Student: A phenylalanine ringed by polar and charged residues sits at the heart of this site on a bacterial HigA-family addiction module antidote protein.

The target is: MLPIHPGRVLKRELAARDLSANRLALALHVPSGRVTDILNGKRGISPETALRLGRFFGNSPRFWLNLQTAYELAMAEREIGERVAAEVQQAPAAA

The starting minibinder is: MSAKERAIRRIEEAGDEYIEAYERYGKPPPGRSPFDEAMQAVKEYQEISPDPAPTLAYAAMVERVDAAVEEIKRARQ

Predicted structure:
């Protein structure tokens, strides 16, 4: 699956509401740079940010963290997946 | 059809509805946004399972809609 940064989804949610990054940052009580970095794919969504986004948008913080986790795993697979497969042997079968 | 499959179908259908309206009218459908309907499907499913599949379907739907809208804009300009 192609990795989709959570910022793509956040950008869509802002566009749907005609809401700027600066207005979101004010509403979340976070620095505006945090929001713009997330929107541009330069920063991930931390659990703290997920709580704030979940509260503001009325969705679960788990929604945002699920997006972040999937993105991080997909990126890690692309970057080091072959190396990990070569270096780490599967554990012995459980008894 | 499982609850997971129903949630994903609602999300996919919402994306289709948005794209169809944009193709026909050059703007999203009037009234309740298909994105709000898709998010409701995610929220309802999260109440019964931690499985992220509907959340991931939502993100994939956003990507698909964004791509389709950009194609329509390019074709109309």
């Amino acid at each position: 699956m192609l990795p989709i940064h959570p910022g793509r989804v956040l950008k869509r949610e802002l566009a749907a509401r005609d809401l700027s990054a600066n207005r979101l940052a004010l509403a979340l009580h976070v620095p505006s740079g945090r929001v713009t970095d997330i929107l541009n794919g330069k920063r991930g969504i931390s659990p703290e940010t997920a709580l704030r986004l979940g509260r503001f948008f009325g969705n679960s913080p788990r929604f945002w963290l699920n997006l972040q986790t999937a993105y991080e795993l997909a990126m890690a697979e692309r970057e080091i997946g072959e190396r990990v497969a070569a270096e780490v042997q599967q554990a012995p079968a459980a008894a | 059809m499982s609850a997971k499959e129903r949630a994903i179908r609602r999300i996919e259908e919402a994306g289709d509805e948005y794209i169809e309206a944009y193709e026909r009218y050059g703007k999203p459908p009037p009234g309740r946004s298909p994105f709000d309907e898709a998010m409701q499907a995610v929220k309802e499913y999260q109440e019964i399972s931690p499985d992220p599949a509907p959340t991931l379907a939502y993100a994939a739907m956003v990507e698909r809609v964004d791509a389709a809208v950009e194609e329509i804009k390019r074709a109309r300009q």

How do they meet?

Tutor: Structures and outcomes here all come from prediction, with nothing measured in a lab. That phenylalanine, target F63, is covered by M39 and V42 from binder helix 2 and T55 and Y58 from helix 3. Nearby, binder E63 and D66 form salt bridges with target arginines.

Student: What does V42A/A60L do?

Tutor: The calculation disfavors it, so the start remains the working design. Binder L60, on helix 3, rests against target I4, which alanine only grazes. A42 still meets target F63, but with less nonpolar surface than valine. Thinner cover there may be the cost, though the substitutions are not separated.

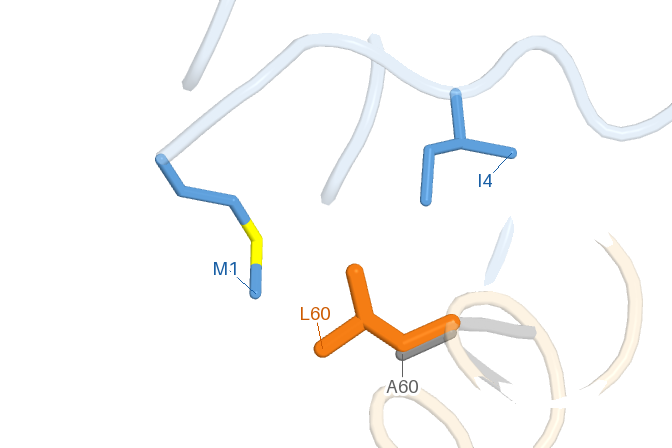
A60L beside target M1 and I4, with the old side chain gray, the new one orange and target residues blue. Only one of the repeated predictions is pictured each time, with dashes for its possible hydrogen bonds; the text goes by what most predictions agree on, which may be fewer bonds.

Student: And Q46E, on helix 2?

Tutor: This mutant is favored and becomes the working design. The glutamine lies against target R62 and makes a backbone hydrogen bond with it, whereas the glutamate hydrogen-bonds to target S60. A carboxylate is a good acceptor, which may outweigh the loss of binder D66's salt bridge to target R8.

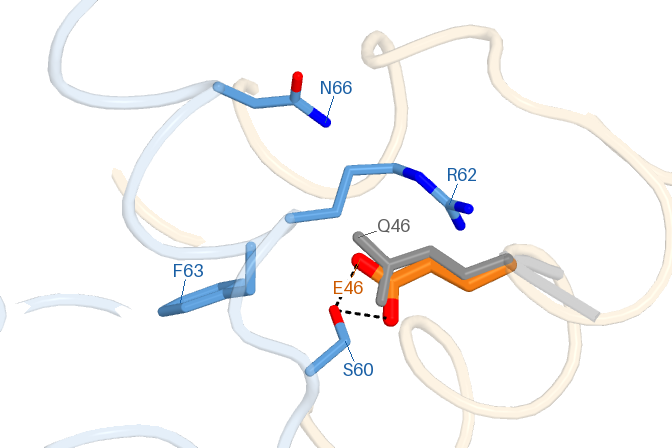
Q46E with target S60, R62, F63 and N66.

Student: How does A60Q fare?

Tutor: The calculation is about indifferent, and alanine stays. Glutamine only brushes target M1 and I4, much as alanine brushes I4, so the longer polar side chain seems to add little.

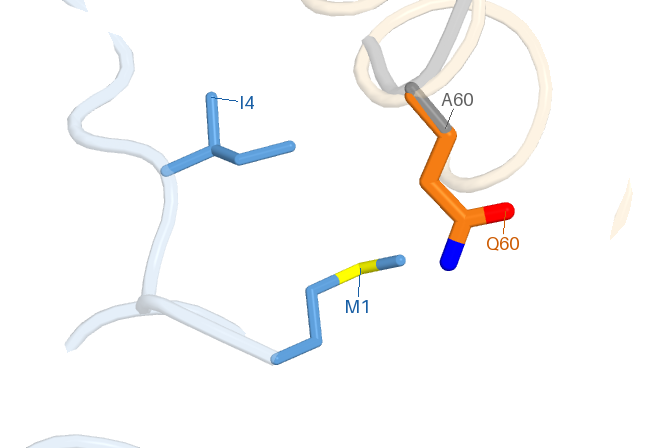
A60Q near target M1 and I4.

Student: What about D36E/Y58Q?

Tutor: The pair is favored, and both are carried forward. On helix 2, aspartate hardly reaches target R17, while the longer glutamate lies along it and forms a salt bridge. Binder Q58 keeps tyrosine's hydrogen bond to target E13 and its contact with F63, but gives up V9. Binder M39 also gains target E13 and F57, and binder Y18 hydrogen-bonds to target R12, although binder E63 loses its bridge to R8. Neither substitution can take the credit alone.

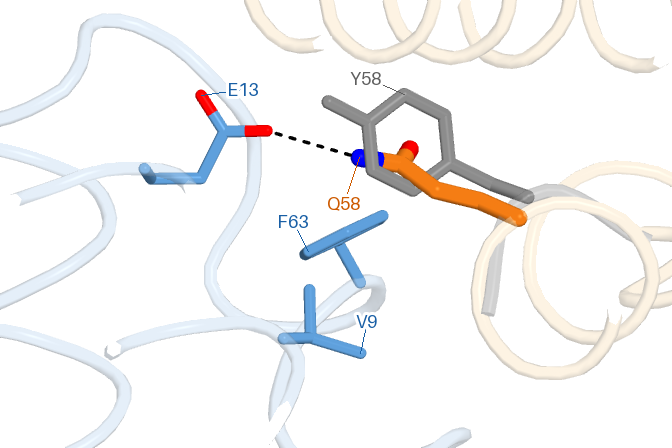
Y58Q among target V9, E13 and F63.

Student: What happens with E36V/S49N?

Tutor: It is strongly disfavored. Valine, short and uncharged, loses the salt bridge and nearly all contact with target R17. In a binder loop, N49 has no steady partner where serine skims target R62, and binder E46 loses its hydrogen bond to S60. Retreating from R17 is a plausible part of the cost.

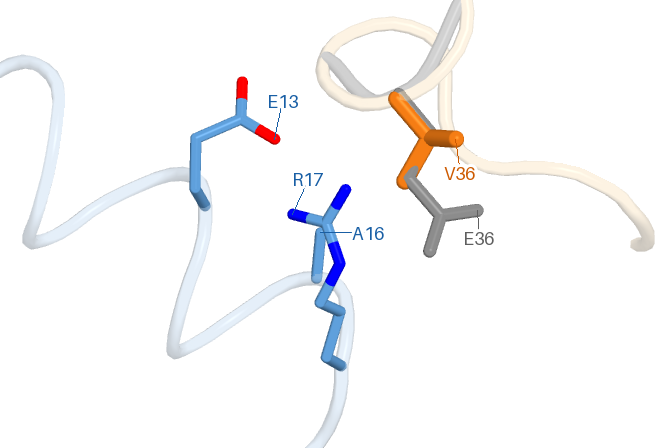
E36V facing target E13, A16 and R17.

Student: And K43F?

Tutor: The calculation strongly disfavors it. The helix 2 lysine donates a hydrogen bond to the backbone of G58 in a target loop. Phenylalanine cannot, and leans on target N59 instead. Binder E36 also loses its bridge to R17, so the damage may extend along the helix.

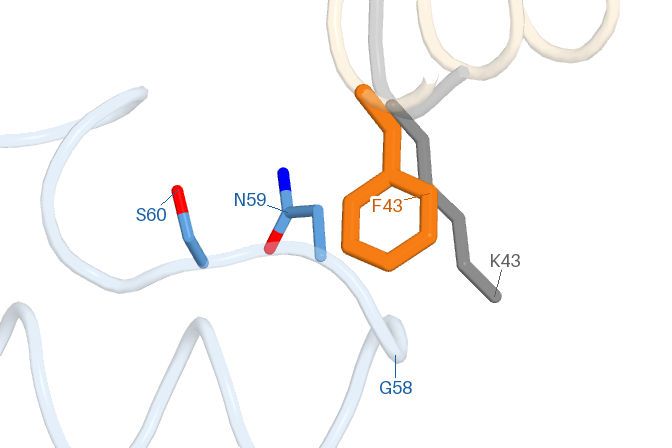
K43F beside target G58, N59 and S60.

Student: How about F35Q/E36N?

Tutor: That mutant is disfavored. Binder Q35 touches target R12, E13 and A16, where phenylalanine rests on R12, but N36 loses the salt bridge and scarcely reaches R17. The wider contact apparently fails to repay the loss of the ring, the hold on R17, or both.

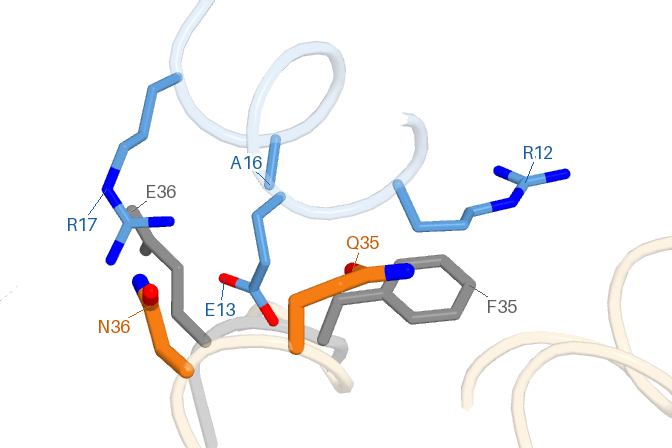
F35Q/E36N with target R12, E13, A16 and R17.

Student: What comes of E46Q/D66E?

Tutor: It is disfavored by a wide margin. Binder Q46 touches target F63 but lacks glutamate's hydrogen bonds to S60 and the F63 backbone. On helix 3, E66 keeps aspartate's salt bridges to target R8 and R12. The visible loss is at 46, but that does not clear 66.

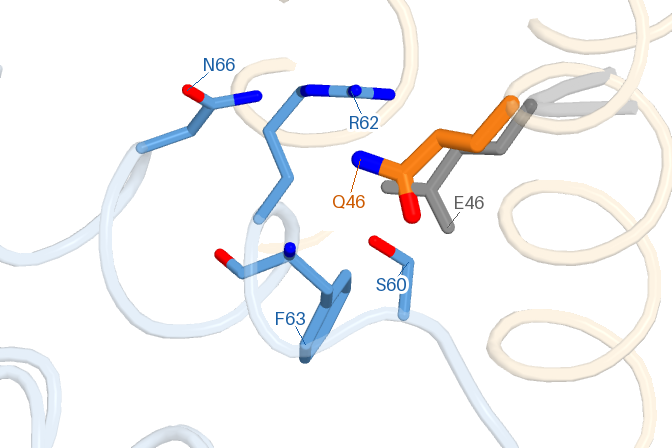
E46Q near target S60, R62, F63 and N66.

Student: And V42I/E63D?

Tutor: It comes out about level, so neither is kept. Isoleucine meets target F63 as valine does. Binder D63 stays against target I4 and adds a salt bridge to R8, while binder K43 loses its hydrogen bond to G58. Gains and losses may cancel.

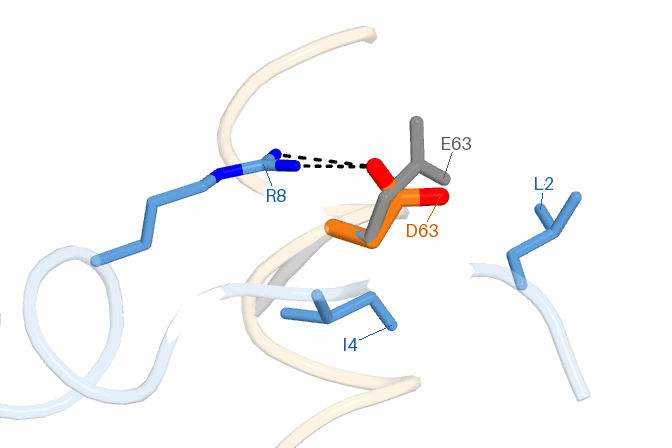
E63D with target L2, I4 and R8.

Student: What does K43S/V62W do?

Tutor: The calculation heavily disfavors it and cannot place the binder reliably, so there are no new contacts to read. In the working design, V62 on helix 3 nestles among target R8, V9 and R12. Tryptophan may be too bulky there, and serine may be too short to replace lysine at target G58.

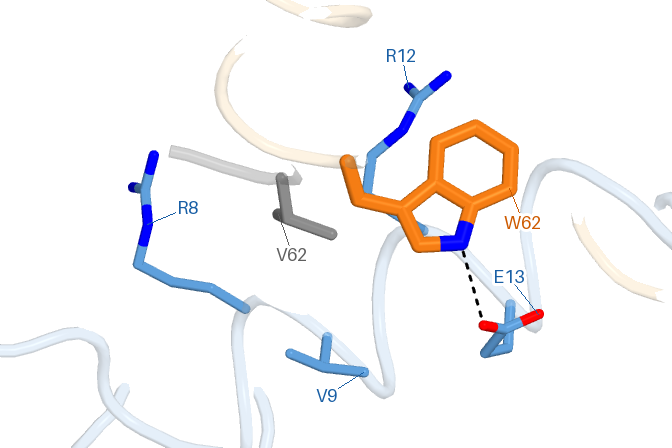
V62W with target R8, V9, R12 and E13.

Student: How does E46D/A60L turn out?

Tutor: It is favored, and both join the working design. Binder L60 settles against target M1 and I4, a nonpolar patch that alanine hardly reaches. D46 gives up the hydrogen bonds to target S60 and F63, while binder K43 gains target N59 and T55 gains N66. Leucine's packing is a tempting explanation, but it is not isolated, and the same leucine is disfavored alongside V42A.

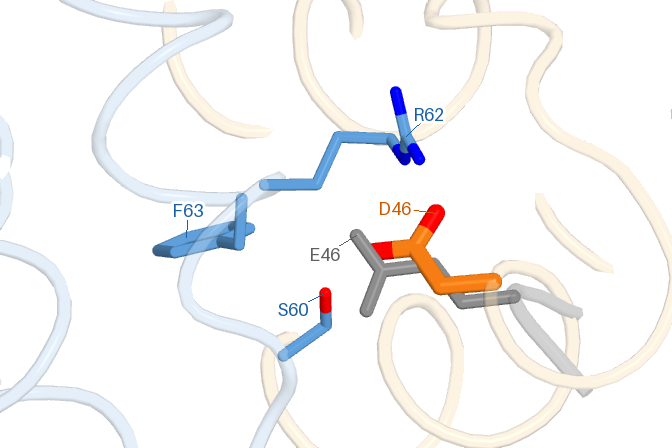
E46D beside target S60, R62 and F63.

Student: What about D66E by itself?

Tutor: It is strongly disfavored. The salt bridges to target R8 and R12 persist, but binder Y18, on helix 1, loses its hydrogen bond to R12. The extra methylene may disturb the arrangement around the arginines, though the contacts hardly explain so large an effect. D66E could therefore account for the E46Q/D66E result as well.

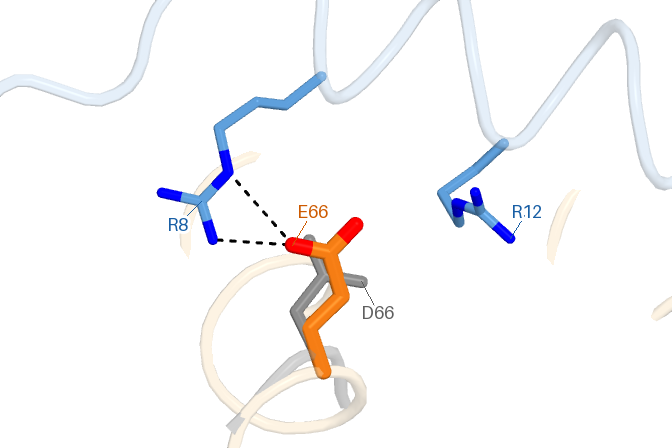
D66E facing target R8 and R12.

Student: And E36Y?

Tutor: The calculation has no real preference, so glutamate stays. Tyrosine loses the salt bridge but still lies against target R17. Aromatic rings pair well with arginine, which suggests that good contact with R17 can stand in for opposite charge.

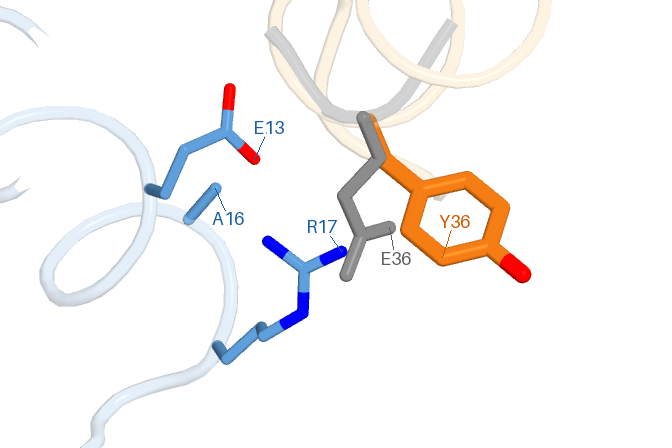
E36Y near target E13, A16 and R17.

Student: What is the effect of F35W/E36R?

Tutor: This pair is disfavored. Binder W35 keeps the contact with target R12 and adds A16. R36 also touches A16, but brings a positive charge close to target R17 in place of the salt bridge, and binder Q58 loses its hydrogen bond to E13. Repulsion likely contributes, though tryptophan may too.

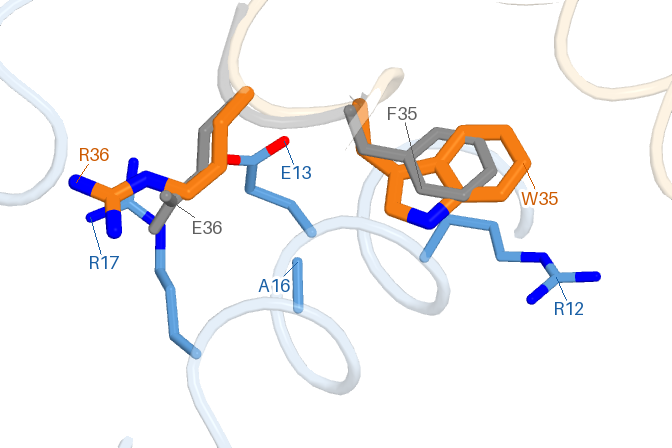
F35W/E36R with target R12, E13, A16 and R17.

Student: And Q58Y/L60A, which restores starting residues?

Tutor: The calculation strongly disfavors it. Binder Y58 regains target V9 while keeping E13 and F63, but A60 withdraws from M1 and I4. On helix 2, E36 loses target R17 and M39 loses E13. Those contacts first appear with D36E/Y58Q, so the smaller glutamine may help helix 2 settle, though the lost leucine confounds that reading.

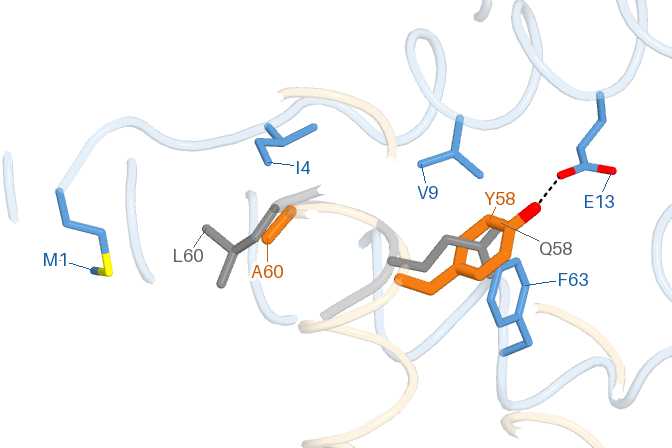
Q58Y/L60A among target M1, I4, V9, E13 and F63.

Student: How does F35N/M39R fare?

Tutor: It is sharply disfavored, with no dependable model of the complex. In the working design, binder M39 fits among target E13, F57, F63 and W64. Arginine would push a charge into that largely nonpolar pocket, while asparagine removes the ring lying on target R12. Either could be responsible.

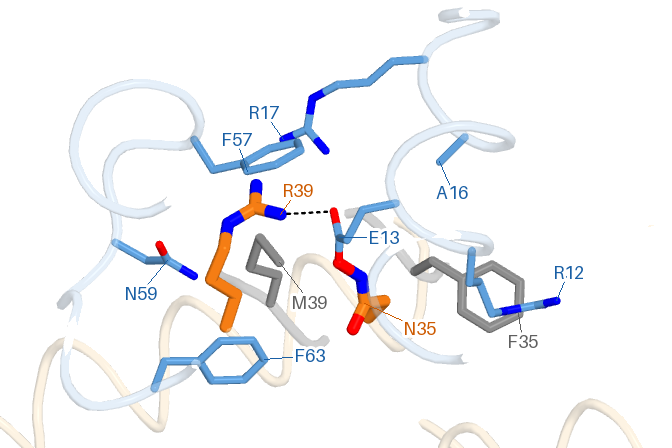
F35N/M39R with target residues including R12, E13, F57 and F63.

Student: Which design is best overall?

Tutor: The working design carrying D36E/Q46D/Y58Q/A60L, which the calculation greatly favors over the start and whose interface is predicted with confidence.

Its sequence is: MSAKERAIRRIEEAGDEYIEAYERYGKPPPGRSPFEEAMQAVKEYDEISPDPAPTLAQALMVERVDAAVEEIKRARQ

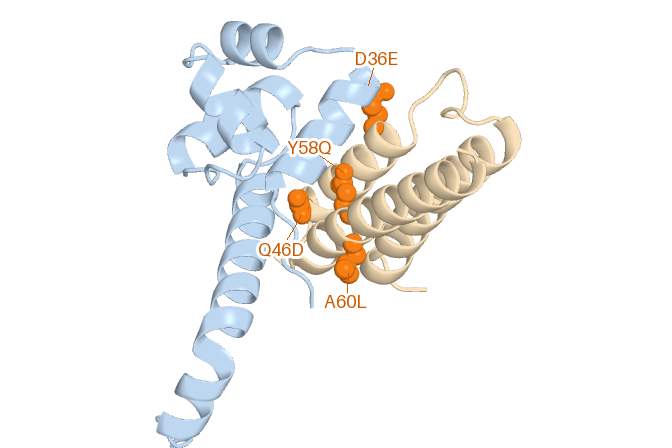
The final complex, with the target pale blue, the binder pale orange and side chains that differ from the start as orange spheres.

Student: So what does this target want from a binder?

Tutor: The predictions favor close cover of target F63 by binder M39, V42, T55 and Q58, with Q58 also hydrogen-bonding to E13. Nonpolar A59 and L60 cover the patch around target I4, and a compact V62 sits by V9. Around that core, they favor lysine at binder 43 for the target G58 backbone, aspartate at 66 for R8 and R12, and a side chain at 36 that reaches R17, whether glutamate or tyrosine. Binder F35 and Y18 also engage R12. At 46, glutamate is favored over glutamine, although the best design has an aspartate that makes little contact.

The clearest things to avoid are phenylalanine at 43 and glutamate at 66, each disfavored alone. Paired substitutions argue less directly against arginine at 36 or 39, valine or asparagine at 36, alanine at 42 and tryptophan at 62.